Scientist: Which surface of the target does this binder cover?

Colleague: It lies across several strands, the edge of a helix and the loop forming the C-terminal tail. The target is the molybdopterin synthase sulfur carrier subunit from Corynebacterium, and the binder is a helical miniprotein of 76 residues.

Scientist: Here is the target sequence: MTTIRYFAAAADAVGLAEEPVKVDETTTLAELREQVLHTHPHARAVLEQCAIFVDNAQATDRRAPVTSAQSVDFLPPFAGG

And here is the starting binder: SPREELERALKARERRIARGLQREFKALYKRLAREIREMVGGGAAERLVEELNNTFMTEFAAIMSVVRKAREAALQ

Folding the sequences together gives this model.
Amino acid sequence: MTTIRYFAAAADAVGLAEEPVKVDETTTLAELREQVLHTHPHARAVLEQCAIFVDNAQATDRRAPVTSAQSVDFLPPFAGG
Amino acid sequence: SPREELERALKARERRIARGLQREFKALYKRLAREIREMVGGGAAERLVEELNNTFMTEFAAIMSVVRKAREAALQ
């Protein structure tokens, strides 16, 4: 079981601090990101700007699987605003 | 149940910690980014400011993992 965590503006936009998600052996970071964006359409603009951290390491390879991750974090950048 | 209420309260505390940390990190990031831009300027400054932002995000996530562990420990 993987937990998605939302921080700062992402949590405000989604209305949740965290939620569980089911991922399988082939789920990639890109697929999980799109799943989250489709689940929370009102938060899309904020979520699209978030960096994603998998188990506290920034995840940049969108093709990498996320199947063993305990947490996936959506963090808005500190730049901007 | 009392355990479920405790967990809910601890998660709410965790959210408050995250909001405060985000505010403090953003303020510090802005001050340091300004210092870097004064030191270097141009495209070199912007690459370093991007690196600074990534460093703050990494440390924010690491700190919040410690806070999560504290919540889990309180529920045992």

How do they meet?

Colleague: All the structures and binding effects we discuss are computed by a prediction model, and none is measured at the bench. The binder's first helix carries the positions from 11 to 30 and meets the target's Ala8, Asp12, Glu18 and tail. Its second helix carries those from 53 to 71 and runs from that tail across the target's strand residues Phe7, Phe53 and Leu75.

Scientist: The first mutant of the binder has leucine in place of Phe56 and isoleucine in place of Ala61. How does it fare?

Colleague: It is a much better predicted binder. Leu56 rests against the target's Phe78, as the phenylalanine does. Ala61 reaches only target Phe53, whereas Ile61 also meets Phe7, Asn56, Asp73 and Leu75. Fuller packing over the strands probably helps, though neither substitution is tested alone. Both carry forward, and each mutant is built on, and compared with, the best design so far.

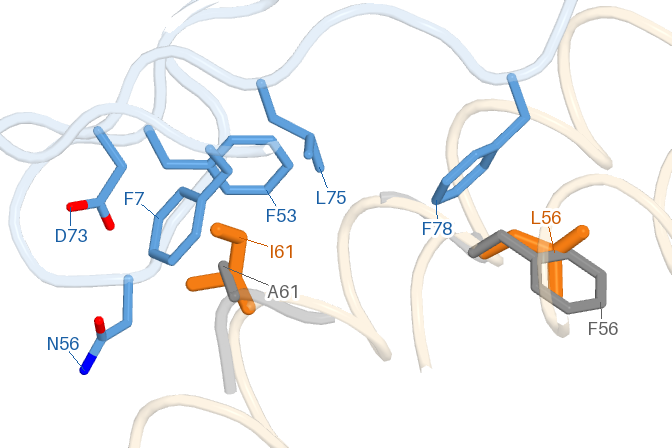
Isoleucine in place of Ala61 and leucine in place of Phe56 near target Phe7, Phe53, Leu75 and Phe78, with old side chains gray, new ones orange and target residues blue. These views use one predicted model apiece and draw its polar contacts as dashes; only those that persist from model to model count as bonds in the text.

Scientist: What about asparagine in place of Lys11 and tryptophan in place of Leu56?

Colleague: The predicted effect is strongly negative, so neither stays. Asn11 loses the salt bridge to target Glu18. Trp56 still meets target Phe78, but binder Asn53 loses its hydrogen bond to that residue's backbone. The bulky ring may disturb how the tail sits.

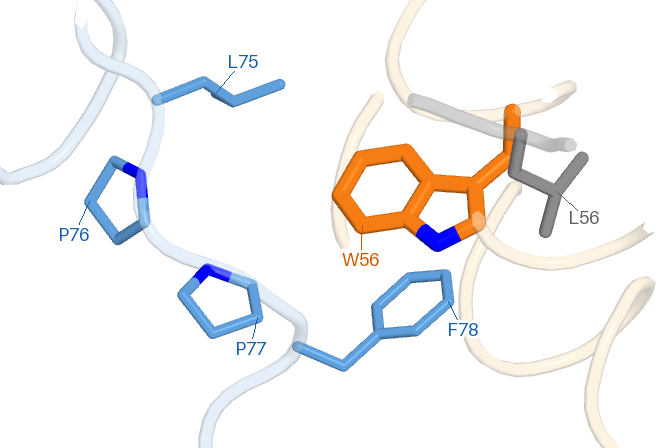
Tryptophan in place of Leu56, with target Leu75, Pro76, Pro77 and Phe78.

Scientist: And valine in place of Tyr29, with isoleucine in place of Asn53?

Colleague: That gives a poorer predicted binder. Val29 keeps contact with target Phe78 but not Ala79. Ile53 touches target Ala79, yet its hydrocarbon side chain cannot reproduce the asparagine's hydrogen bonds to the tail backbone, a plausible source of the loss.

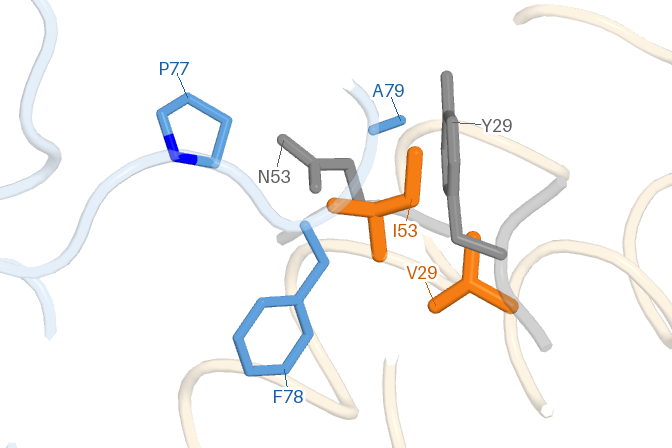
Isoleucine in place of Asn53 and valine in place of Tyr29, beside target Pro77, Phe78 and Ala79.

Scientist: Suppose we have phenylalanine in place of Tyr29 and isoleucine in place of Thr58.

Colleague: This mutant is a much poorer predicted binder. Phe29 retains target Ala79 but loses Phe78, while Ile58 presses on target Phe53, which threonine only grazes. Binder Phe60 also leaves target Phe7, suggesting that the added packing comes with a shifted fit.

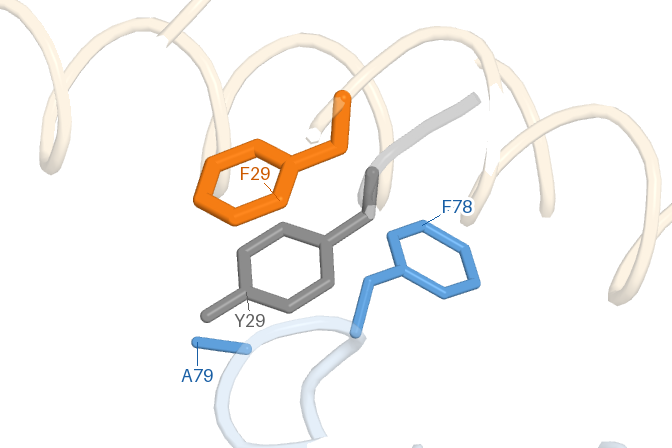
Phenylalanine in place of Tyr29, with target Phe78 and Ala79.

Scientist: What happens with tyrosine in place of Lys26 and histidine in place of Asn53?

Colleague: There is a large negative predicted effect. Position 26 trades a hydrogen bond with the backbone of target Gly81 for packing against Phe78 and Ala79. His53 keeps the backbone bond to target Phe78 but not to Ala79, and binder Tyr29 loses its Phe78 contact. The new rings may compete for room around the tail.

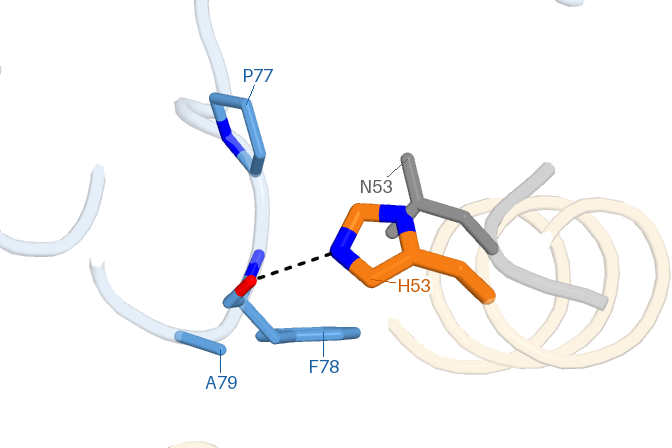
Histidine in place of Asn53, beside target Pro77, Phe78 and Ala79.

Scientist: How about tyrosine in place of both Lys11 and Thr58?

Colleague: The result is a far poorer predicted binder. Tyr11 touches and hydrogen-bonds to target Glu18 but lacks the charge for a salt bridge. Tyr58 lies against target Phe53. Lost charge or added bulk could matter, though these modest contact changes hardly explain so large a drop.

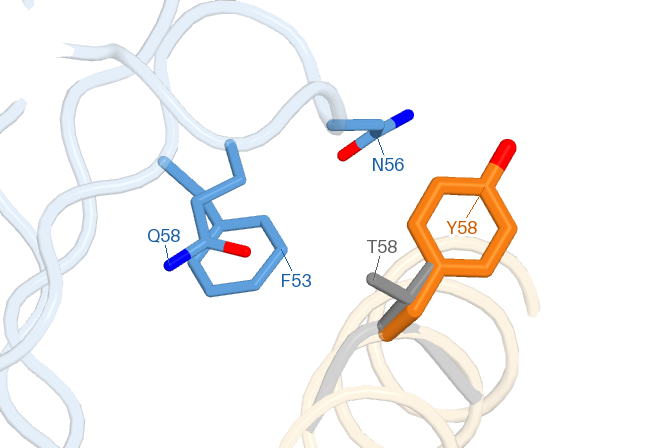
Tyrosine in place of Thr58, near target Phe53, Asn56 and Gln58.

Scientist: What of leucine in place of Tyr29 and lysine in place of Arg71?

Colleague: The predicted effect is roughly neutral, and the best design so far stands. Leu29 only brushes target Phe78, and Lys71 gives up a marginal contact with target Glu18. The binder also loses Lys11's salt bridge and Asn53's bond to target Phe78, so those losses alone need not explain other mutants' declines.

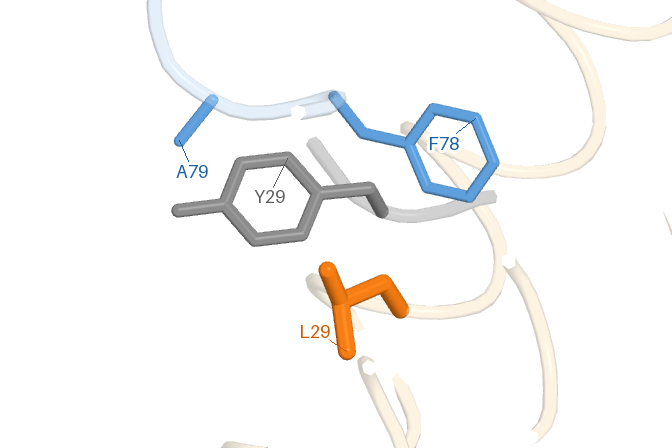
Leucine in place of Tyr29, with target Phe78 and Ala79.

Scientist: Next, isoleucine in place of Lys26 and serine in place of Thr58?

Colleague: Here the predicted effect is negative. Ile26 lies against target Phe78 and Gly81 but cannot donate lysine's backbone hydrogen bond, while Ser58 just skims target Phe53. The tail's exposed backbone may suit lysine's flexible, charged tip better.

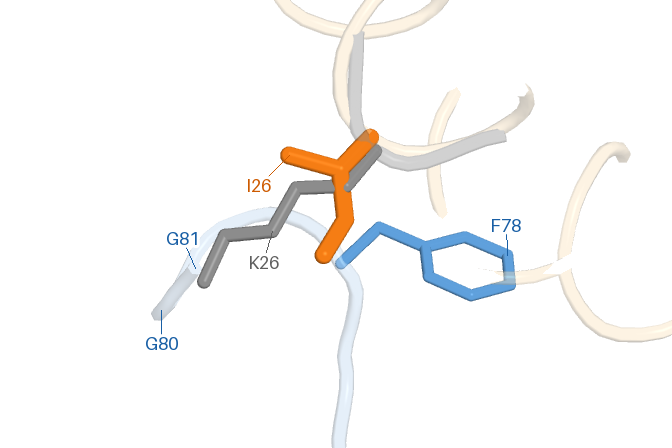
Isoleucine in place of Lys26, near target Phe78, Gly80 and Gly81.

Scientist: What does arginine in place of both Met57 and Phe60 do?

Colleague: It makes a much poorer predicted binder. The complex is too uncertain for new contacts to be read. Between them, the original side chains cover target Phe7, Ala51, Phe53, Leu75, Pro77 and Phe78, and burying charges against that nonpolar patch is probably costly.

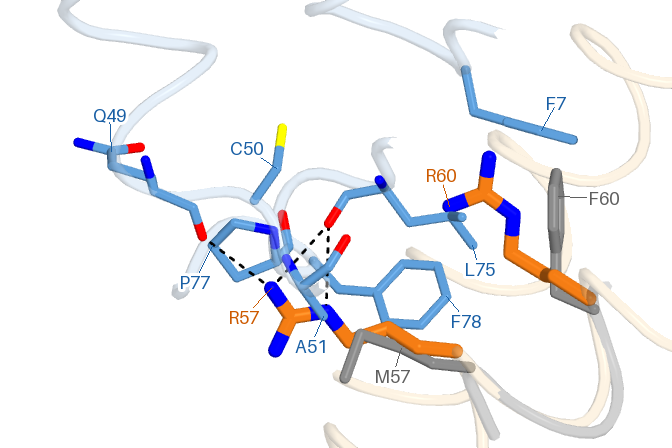
Arginine in place of Met57 and Phe60, with target residues including Phe7, Ala51, Leu75 and Phe78.

Scientist: And tryptophan in place of Phe25, with methionine in place of Ile61?

Colleague: That mutant is a poorer predicted binder. Trp25 keeps the contact with target Phe78, and Met61 keeps all of isoleucine's partners except target Asn56. A flexible chain may fit the strands less snugly than a branched one, though the larger ring could also contribute.

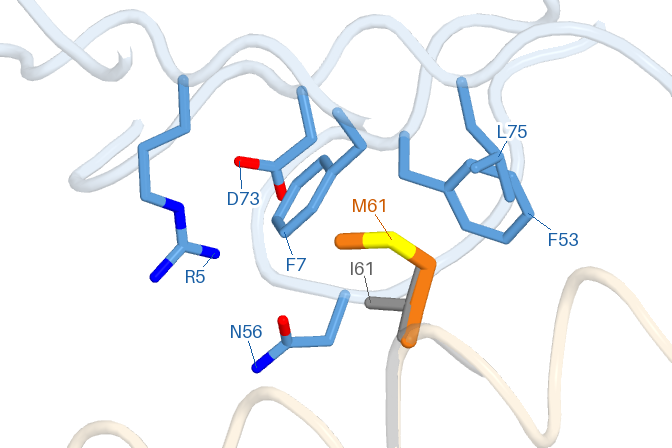
Methionine in place of Ile61, near target Phe7, Phe53, Asn56, Asp73 and Leu75.

Scientist: What about lysine in place of Arg19 and leucine in place of Ile61?

Colleague: Their predicted effect is negative. Lys19 preserves the salt bridge with target Asp12, while Leu61, like methionine, misses target Asn56. Leucine and isoleucine are the same size, so the position of the branch may matter.

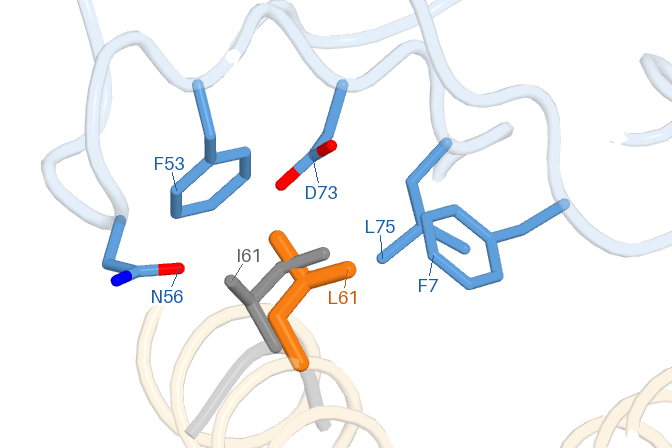
Leucine in place of Ile61, with target Phe7, Phe53, Asn56, Asp73 and Leu75.

Scientist: How does tyrosine in place of Lys26 fare alongside serine in place of Thr58?

Colleague: The pair yields a poorer predicted binder. This time Tyr26 touches target Gly81 and keeps the hydrogen bond to its backbone. Ser58, like threonine, grazes target Phe53 and Gln58. The contacts offer no clear explanation.

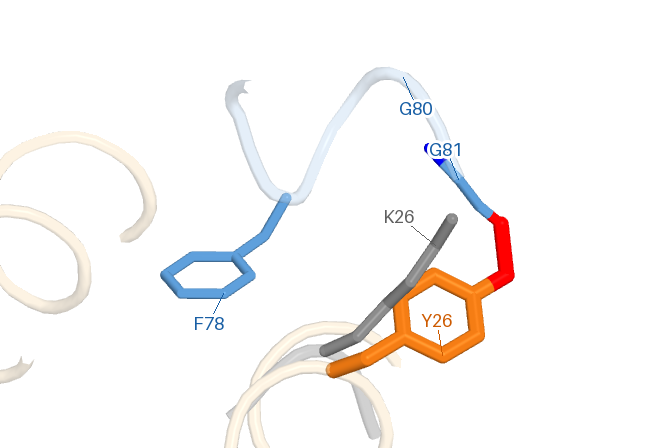
Tyrosine in place of Lys26, beside target Phe78, Gly80 and Gly81.

Scientist: Consider aspartate in place of Phe60 and lysine in place of Ser65.

Colleague: The predicted effect is strongly negative, and the binder cannot be placed reliably. Phe60 covers target Phe7, Leu75 and Phe78, whereas Ser65 scarcely reaches target Asn56. As with arginine, a charge at position 60 is the likely problem, although neither mutant isolates it.

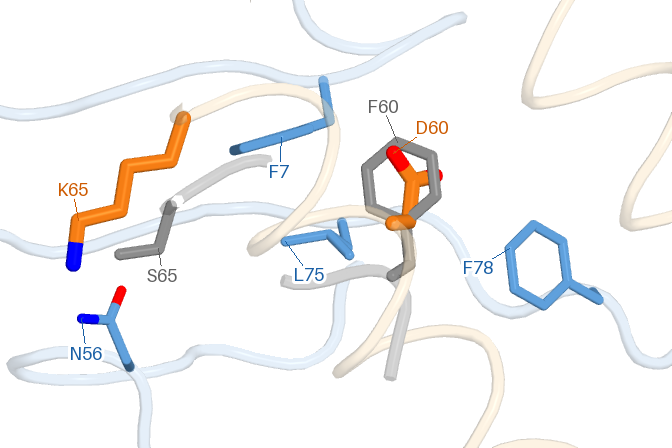
Aspartate in place of Phe60 and lysine in place of Ser65, with target Phe7, Asn56, Leu75 and Phe78.

Scientist: What follows from aspartate in place of Lys11 and phenylalanine in place of Lys26?

Colleague: A poorer predicted binder. Asp11 cannot pair with the likewise negative Glu18 of the target. Phe26 exchanges the bond to target Gly81 for contact with Phe78 and Ala79, while binder Tyr29 and Asn53 each lose part of their hold on the tail, perhaps displaced by the ring.

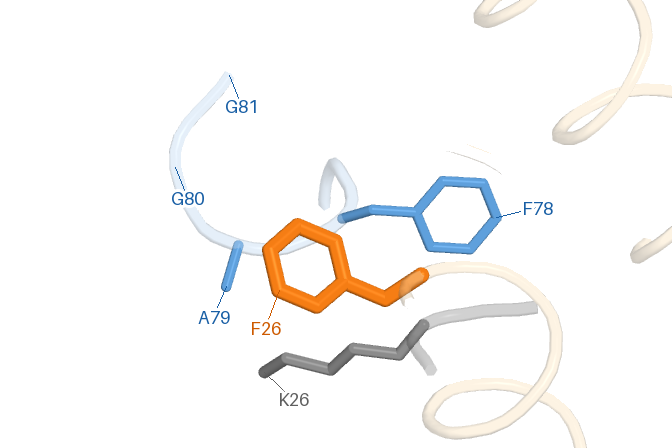
Phenylalanine in place of Lys26, near target Phe78, Ala79, Gly80 and Gly81.

Scientist: And methionine in place of Arg19, with glycine in place of Leu56?

Colleague: The predicted effect is negative. Met19 loses the salt bridge to target Asp12, and Gly56 hardly reaches target Phe78. Glycine has no side chain to pack and tends to loosen helices, either of which could hurt.

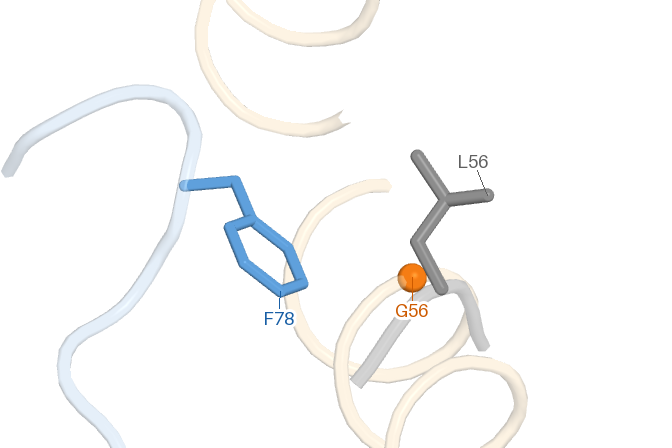
Glycine in place of Leu56, beside target Phe78.

Scientist: How about aspartate in place of Arg19 and asparagine in place of Arg71?

Colleague: This is a better predicted binder, so both substitutions join the best design so far. Asp19 gives up the salt bridge with target Asp12 and only brushes Ala8, while Asn71 loses a faint contact with target Glu18. The contacts don't explain the gain, but that bridge appears dispensable.

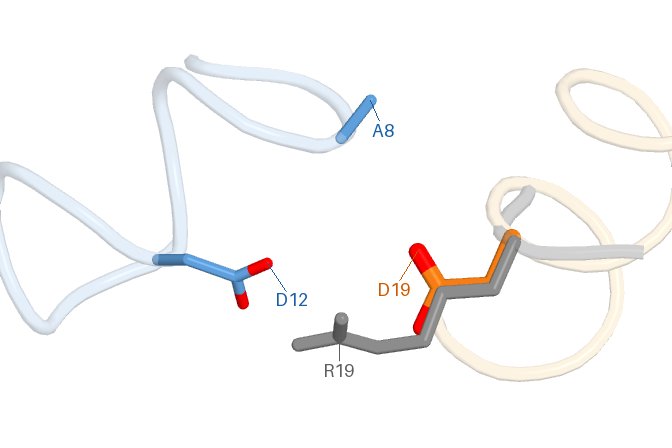
Aspartate in place of Arg19, with target Ala8 and Asp12.

Scientist: What happens with histidine in place of Phe25 and phenylalanine in place of Thr58?

Colleague: Together they have a large negative predicted effect. His25 still meets target Phe78, though its smaller, more polar ring may shield it less well. Phe58 merely skims target Phe53 and Asn56, adding much bulk for little more contact than threonine makes.

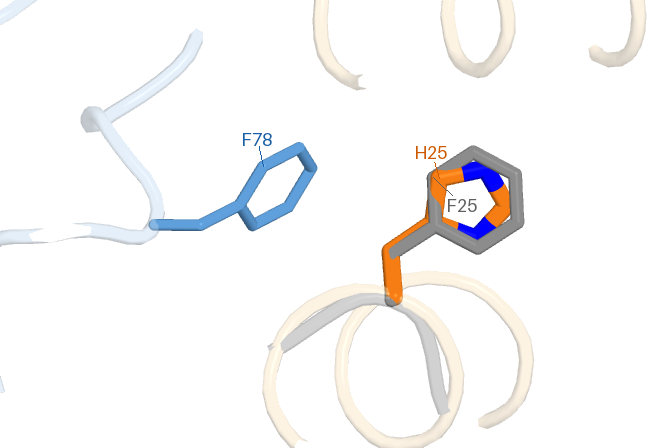
Histidine in place of Phe25, beside target Phe78.

Scientist: And leucine in place of Phe25, with tyrosine in place of Asn53?

Colleague: That is a far poorer predicted binder. Both new side chains touch target Phe78, but the asparagine's hydrogen bonds to the backbone of Phe78 and Ala79 disappear. Binder Arg15 gains contacts around target Ala8 and Asp12, suggesting that the binder shifts to accommodate the changes.

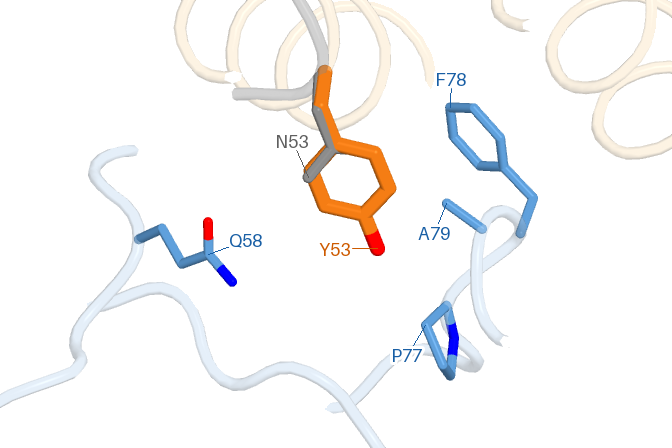
Tyrosine in place of Asn53, with the old binder laid onto the new pose near target Gln58, Pro77, Phe78 and Ala79.

Scientist: What about phenylalanine in place of Gln22 and serine in place of Met57?

Colleague: The predicted effect is positive, and both are kept. Gln22 meets only target Ala8, whereas Phe22 also reaches Leu75, Pro76 and Phe78. Of methionine's broad footprint, Ser57 retains just target Phe53, and binder Asn53 loses its bond to target Ala79. The first helix seems to take over nonpolar packing from the second, though the separate contributions are unknown.

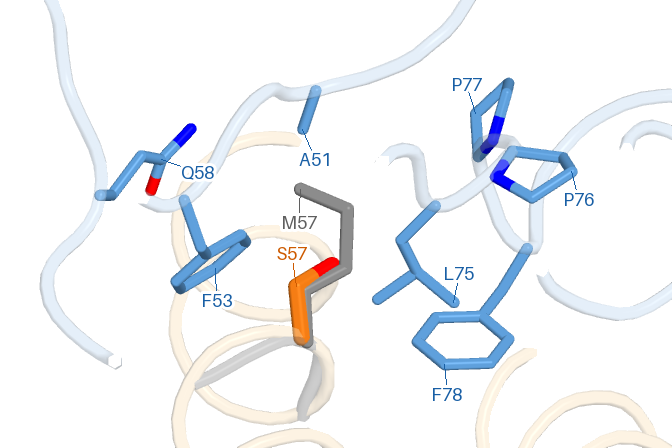
Serine in place of Met57, near target Ala51, Phe53, Leu75, Pro77 and Phe78.

Scientist: Which design comes out best overall?

Colleague: That last mutant, a much better predicted binder than the start, with a confidently modelled interface. It carries Asp19, Phe22, Leu56, Ser57, Ile61 and Asn71, and its sequence is: SPREELERALKARERRIADGLFREFKALYKRLAREIREMVGGGAAERLVEELNNTLSTEFIAIMSVVRKANEAALQ

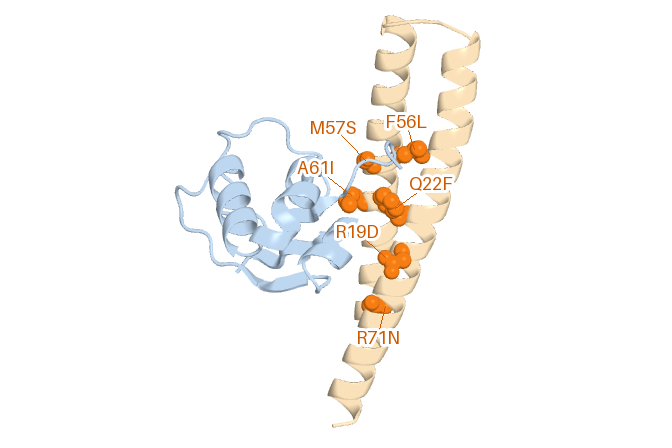
The whole final complex, with the target pale blue, the binder pale orange and side chains that differ from the start as orange spheres.

Scientist: So what does this target want from a binder?

Colleague: The predictions favor close nonpolar packing on its strands and tail, with the caution that every substitution comes paired with another. Over the target's Phe7, Phe53 and Leu75, they favor an aromatic ring at binder position 60 and branched isoleucine at 61, with Met64 alongside. Around the target's Phe78, they favor phenylalanines at binder positions 22 and 25 and a medium-sized leucine at 56. Binder Tyr29 joins that cluster, though leucine appears tolerable there, and a small serine works at 57 when Phe22 is present.

At the edges, they favor binder Asn53 and Lys26 for hydrogen bonds to the tail backbone, Lys11 opposite target Glu18, and threonine at 58. The binder's arginines at 19 and 71 appear unnecessary. The poorer predicted binders suggest avoiding charge against the nonpolar patch, especially at 60, larger side chains at 53 and 58, and either extreme of size at 56.